Scientist: A lone tryptophan stands out in this helical site, among aliphatic side chains and charged neighbours. The target is a peptide chain release factor domain-containing protein from Alphaproteobacteria.

Its sequence is: MQAETLAAIEAIKSAINLLRKHVGWDTALGRAAALEAQISSPNFWDSQENAQRVMREKTHLDQQIAAITELETQLQDQMDLIQLAEEENDTELVDEANAELARWLKSLAKNSLKACCLAKRMVITAL

The starting minibinder, our first template, is: SRRKRRMRRRLRMRKFPAMKELAAGVAAAQEHADGEMDPSDLIDEALGGFIESMEAIREAEDALN

How do they meet?

Colleague: Binder helix 1 lays Phe16, Met19, Leu22, Ala23 and Val26 along a largely nonpolar target surface that includes Ile12, Leu19 and Leu71, while its early arginines pair with acidic residues. Helix 2 adds Asp44, Leu47, Phe50 and Met54, among others. All structures and outcomes here are computed, not measured, and may be mistaken.

Scientist: What does L22K+L42F+L47F do?

Colleague: It is predicted to impair binding severely. Binder Leu22 and Leu47 originally rest against target Leu19, while position 42 has no steady contact. The variant has no reliable placement, so I can only infer that charge or extra bulk suits this nonpolar patch poorly.

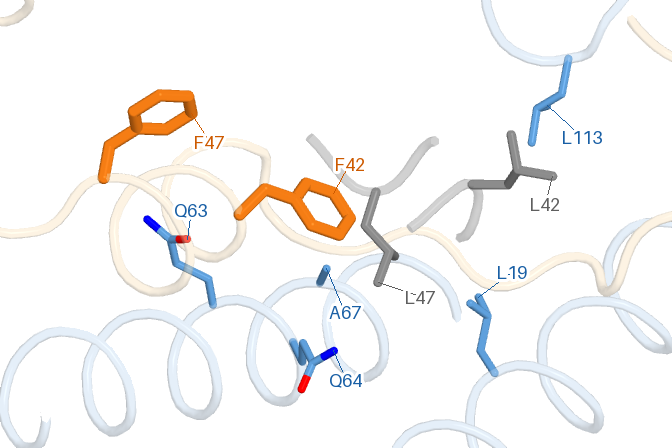
L47F and L42F on the template's pose, with old side chains gray, new ones orange, and target Leu19, Gln63, Gln64, Ala67 and Leu113 blue. In every panel, a dashed line is a polar contact in that particular model; the text follows the consensus of the predictions, so the two can differ.

Scientist: And A29S+S40Q+M54L?

Colleague: Predicted affinity is far lower, with no dependable pose. Of these binder residues, only Met54 has substantial contacts, with target Glu70 and Gln74. Branched leucine may lack its reach, or serine may weaken helix 1.

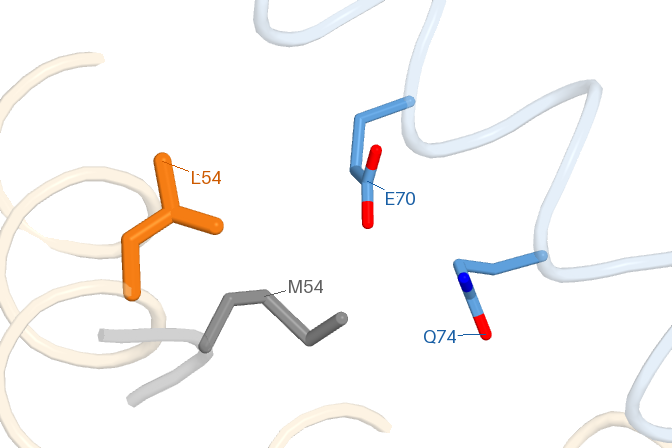
M54L on the template's pose, beside target Glu70 and Gln74.

Scientist: How does E45D+L47N fare?

Colleague: It underperforms badly in silico, and its position is uncertain. Binder Glu45 only grazes target Lys114, whereas Leu47 covers target Leu19. A polar amide there probably sacrifices hydrophobic packing, and both new residues favor helices less.

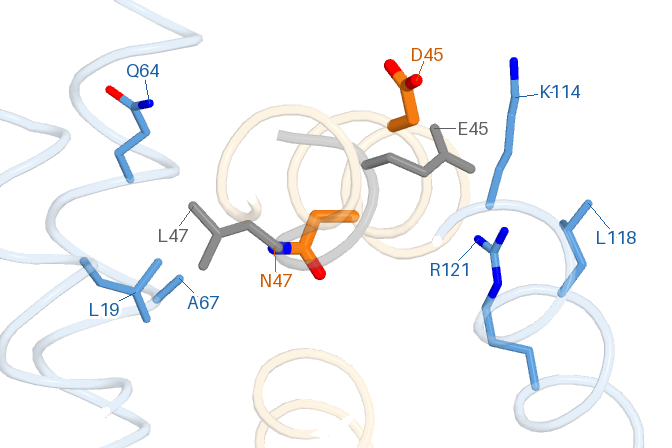
L47N and E45D on the template's pose, near target Leu19, Ala67 and Lys114.

Scientist: What about A23S+A29S+L42M?

Colleague: Predicted affinity is much lower, without a clear binding mode. Binder Ala23 fits against target Ala11 and Ile12, where a hydroxyl might be buried without a partner. The other positions lack steady contacts but could affect folding.

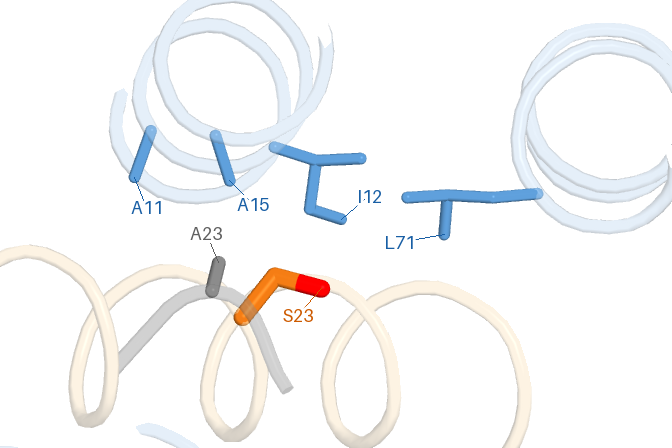
A23S on the template's pose, among target Ala11, Ile12, Ala15 and Leu71.

Scientist: And R9H+L11F?

Colleague: This pair is predicted to impair binding greatly, leaving the pose unresolved. Binder Arg9 forms salt bridges with target Glu88 and Asp90, which a shorter, mostly neutral histidine would struggle to keep. Binder Leu11 has no regular partner.

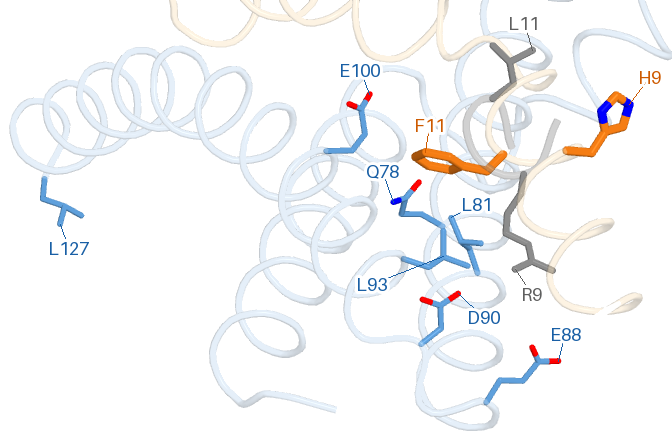
R9H and L11F near target Glu88, Asp90 and Leu93.

Scientist: What comes of A29D+M37W+L42Y?

Colleague: It underperforms heavily in silico, with no trustworthy pose. These positions hardly engage the target, beyond binder Met37 brushing its Lys114, so the contacts don't explain the loss.

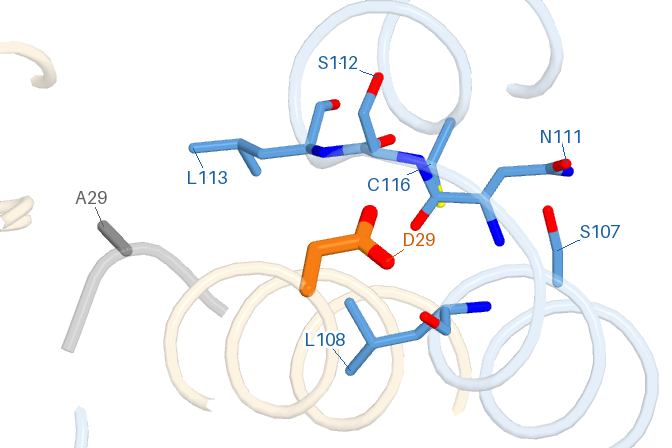
A29D on the template's pose, near target Leu108, Ser112 and Leu113.

Scientist: How about R14N+S53Y?

Colleague: Predicted affinity is about unchanged, so the template stays. Binder Arg14's salt bridges to target Glu96 and Glu100 disappear, the pose shifts, and position 53, previously free, meets target Leu101 and Trp104. Loss and gain may cancel.

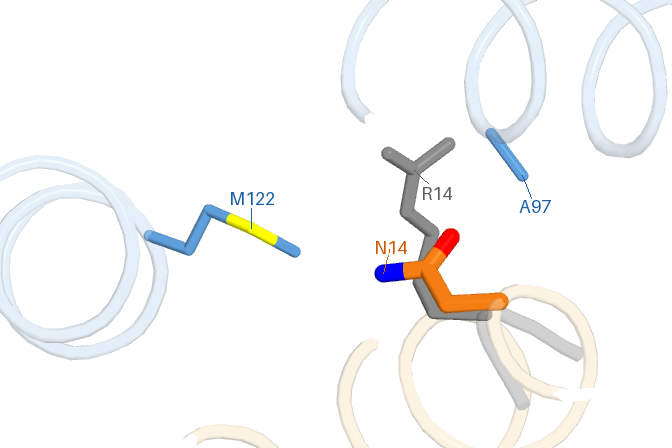
R14N with the old binder laid onto the new pose, near target Ala97 and Met122.

Scientist: What does K20I+G25E do?

Colleague: It is predicted to improve binding and becomes the template. Binder Ile20 keeps lysine's contact with target Ala8 and trades Leu101 for Trp104, a good partner for an uncharged side chain. Binder Glu25, replacing an unengaged glycine, joins Glu21 in new salt bridges to target Lys114. Either substitution could be responsible.

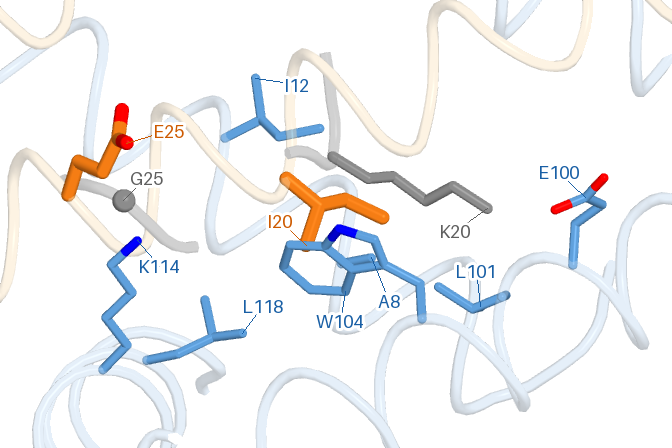
K20I and G25E with target Ala8, Leu101, Trp104 and Lys114.

Scientist: And K15E+D44E?

Colleague: Predicted affinity is far lower, and no convincing complex emerges. In the template, binder Lys15 hydrogen-bonds to target Gln74, and binder Asp44 to target His60 and Gln64. Reversing one charge and lengthening the other side chain may disrupt these bonds.

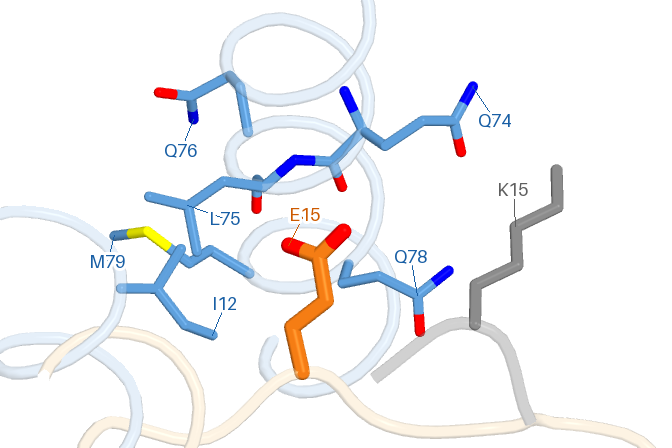
K15E on the template's pose, near target Gln74 and Gln78.

Scientist: What about R6K+D44Q+F50N?

Colleague: The variant underperforms severely in silico and cannot be placed reliably. Binder Phe50 lies against target Glu70 and Leu71, which a small amide would probably cover poorly. Binder Asp44's hydrogen bonds and Arg6's salt bridge to target Glu92 are also at risk.

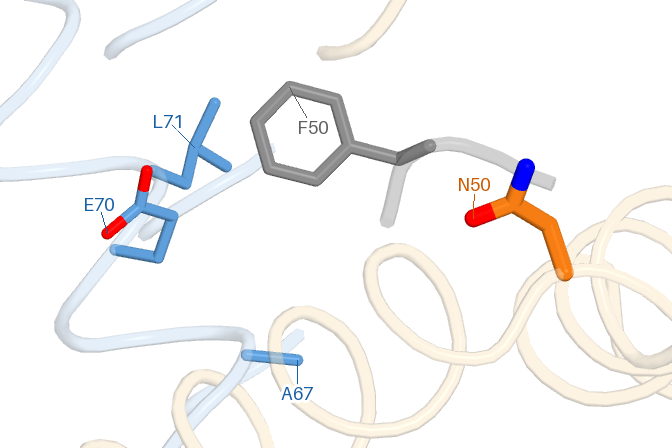
F50N on the template's pose, beside target Ala67, Glu70 and Leu71.

Scientist: How does K15R+A24G+L47A do?

Colleague: Its predicted affinity is lower. Binder Arg15 preserves lysine's contacts with target Gln74 and Gln78. However, Gly24 loses alanine's contact with target Leu118, and Ala47 no longer reaches target Leu19, so lost packing is the likelier cause.

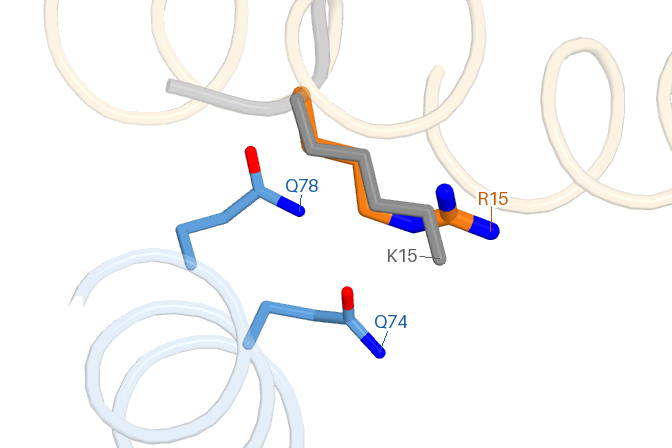
K15R beside target Gln74 and Gln78.

Scientist: And R14K+M19Y+H32W?

Colleague: These are predicted to impair binding sharply, with no settled pose. Binder Met19 nestles among target Ile12, Leu71, Gln74, Leu75 and Gln78, where a rigid tyrosine may not fit. Binder His32's contact with target Leu113 could also suffer, while Arg14 is by now marginal.

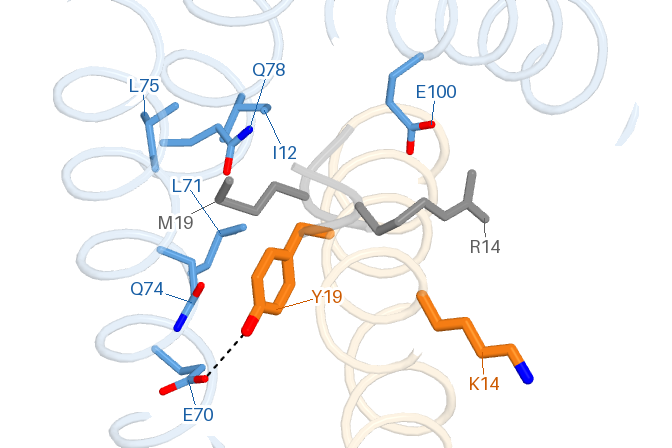
M19Y and R14K with target Ile12, Leu71, Leu75 and Glu100.

Scientist: What happens with R14Y+V26Y+M54H?

Colleague: Predicted affinity is much lower and the arrangement unclear. Binder Val26 sits against target Ala15, Leu18 and Leu19, so tyrosine may crowd them. Replacing binder Met54, which touches target Gln74, may contribute.

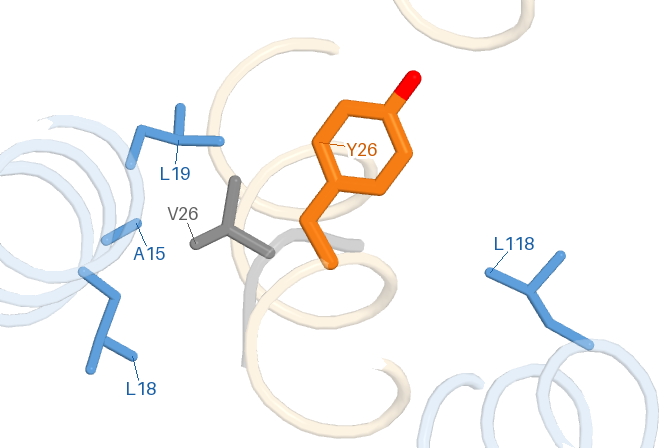
V26Y among target Ala15, Leu18, Leu19 and Leu118.

Scientist: And with P17N+E25K+V26R?

Colleague: It underperforms greatly in silico, lacking a credible pose. Arginine would bring bulk and charge to binder Val26's nonpolar seat, and Lys25 could repel target Lys114, glutamate's former partner. Binder Pro17's contact with target Trp104 is at stake too.

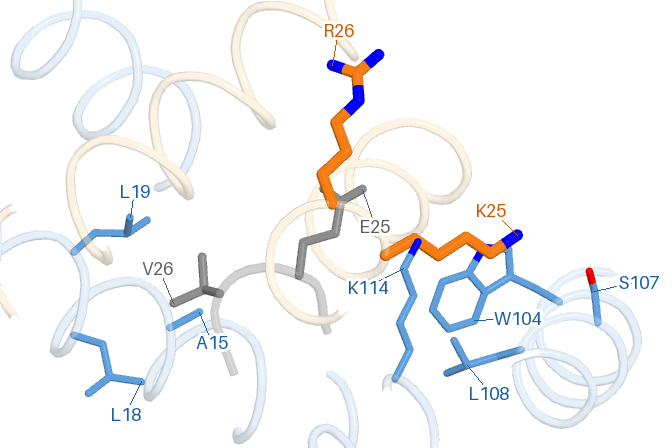
V26R and E25K on the template's pose, near target Ala15, Leu18, Leu19 and Lys114.

Scientist: What about R14I+L22A+F50L?

Colleague: Predicted affinity is far lower, with the geometry in doubt. Binder Leu22 and Phe50 both press against target Leu71, and shrinking them together plausibly leaves a gap.

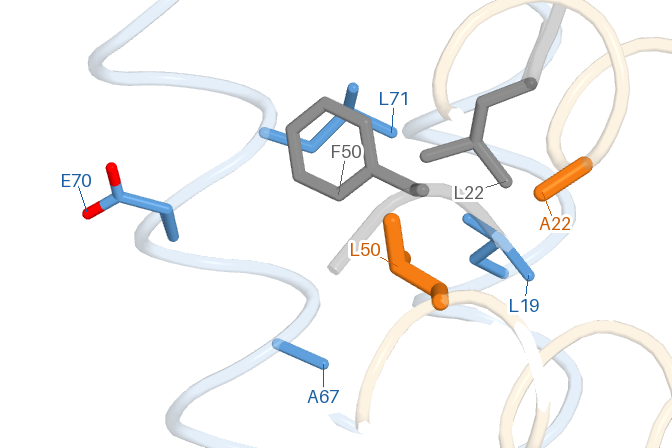
F50L and L22A with target Leu19, Ala67, Glu70 and Leu71.

Scientist: How does P17F+E21D+E25G fare?

Colleague: It outperforms the template in silico and replaces it. Where binder Pro17 touches only target Trp104, Phe17 spans Glu100, Leu101 and Trp104, and removing proline may also steady the helix. Binder Asp21 keeps a salt bridge to target Lys114, while position 25 loses its own on returning to glycine, so that bridge appears dispensable here.

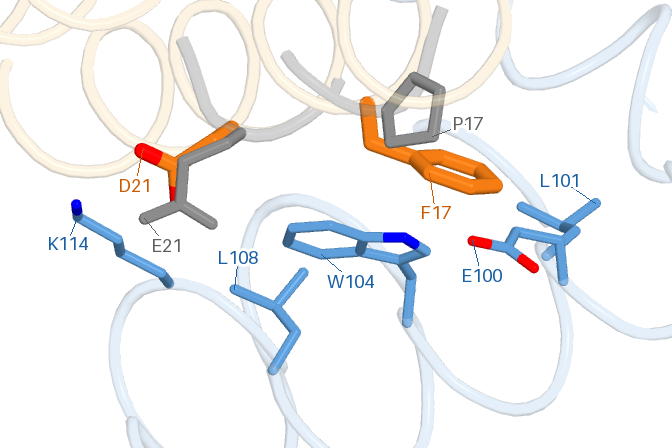
P17F and E21D with target Glu100, Leu101, Trp104 and Lys114.

Scientist: And Q30M+M37E+P39R?

Colleague: Predicted affinity is higher, making this the template. Binder Met30 gives up glutamine's hydrogen bond to target Arg121 but stays on target Leu18, perhaps as a better nonpolar match. Binder Glu37 and Arg39, like their predecessors, have no lasting target contact, so the source of the gain is uncertain.

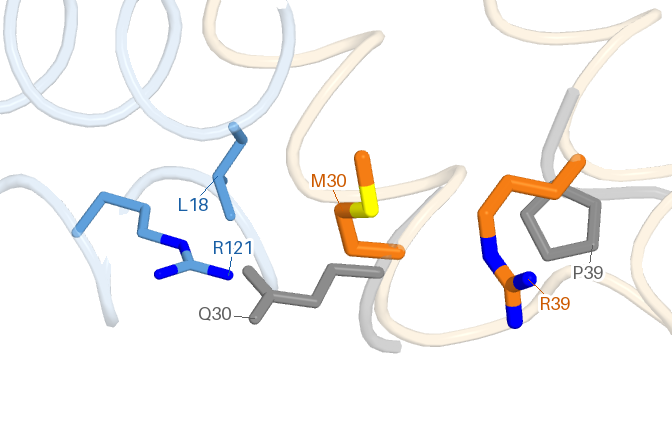
Q30M and P39R with target Leu18 and Arg121.

Scientist: What does L47E+R58F do?

Colleague: It is predicted to impair binding drastically, and no firm pose remains. Binder Leu47 contacts target Leu19, Gln64 and Ala67, where burying a carboxylate is probably costly. Phenylalanine also cannot keep binder Arg58's salt bridge to target Glu70.

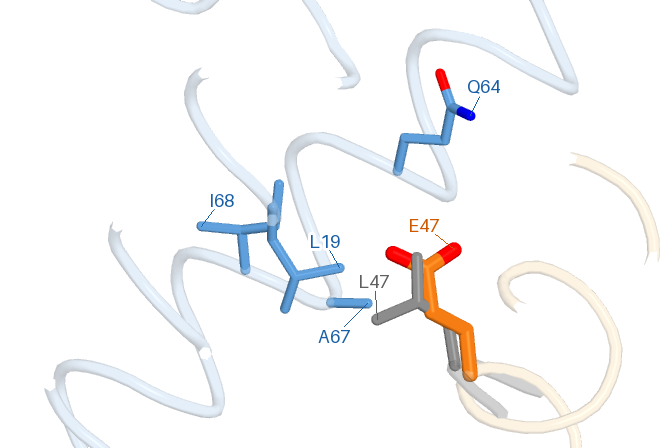
L47E on the template's pose, among target Leu19, Gln64, Ala67 and Ile68.

Scientist: How about F17L+D21N+A27E?

Colleague: It roughly ties in silico and is not carried forward. Binder Leu17 keeps phenylalanine's partners, suggesting that a ring is optional. Asn21 loses the salt bridge to target Lys114, while Glu27 swaps alanine's packing against target Cys117 and Arg121 for a bridge to that arginine, possibly compensating.

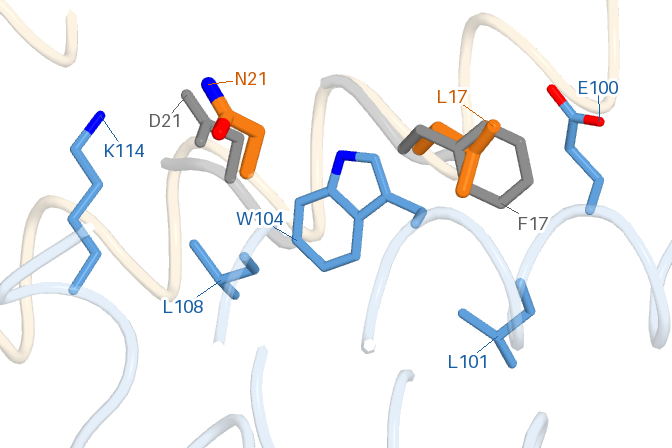
F17L and D21N with target Glu100, Leu101, Trp104 and Lys114.

Scientist: Which design is best overall?

Colleague: The one carrying P17F+K20I+E21D+Q30M+M37E+P39R, whose predicted affinity is far higher than the starting design's.

Its sequence is: SRRKRRMRRRLRMRKFFAMIDLAAGVAAAMEHADGEEDRSDLIDEALGGFIESMEAIREAEDALN

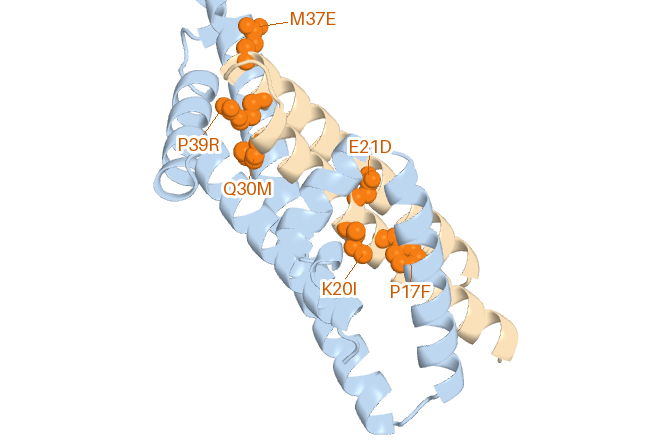
The final complex, with the target pale blue, the binder pale orange and side chains differing from the start as orange spheres.

Scientist: So what does this target want from a binder?

Colleague: The predictions favor broad nonpolar coverage, though grouped substitutions make each position's role an inference. On the binder, that means Phe16 and flexible Met19 against target Ile12, compact Ala23 and Val26, Leu22 and Phe50 over target Leu71, and Leu47 on target Leu19. They also favor phenylalanine or leucine at 17 and isoleucine at 20 beside target Trp104, and perhaps methionine at 30.

Around that core, the favored design pairs binder Asp21 with target Lys114, binder Asp44 with target His60 and Gln64, and binder Arg6, Arg10 and Arg58 with target glutamates. The predictions argue against putting polar or charged groups into the core, shrinking binder positions 22, 47 or 50, and forcing rings into 19, 26 or 47.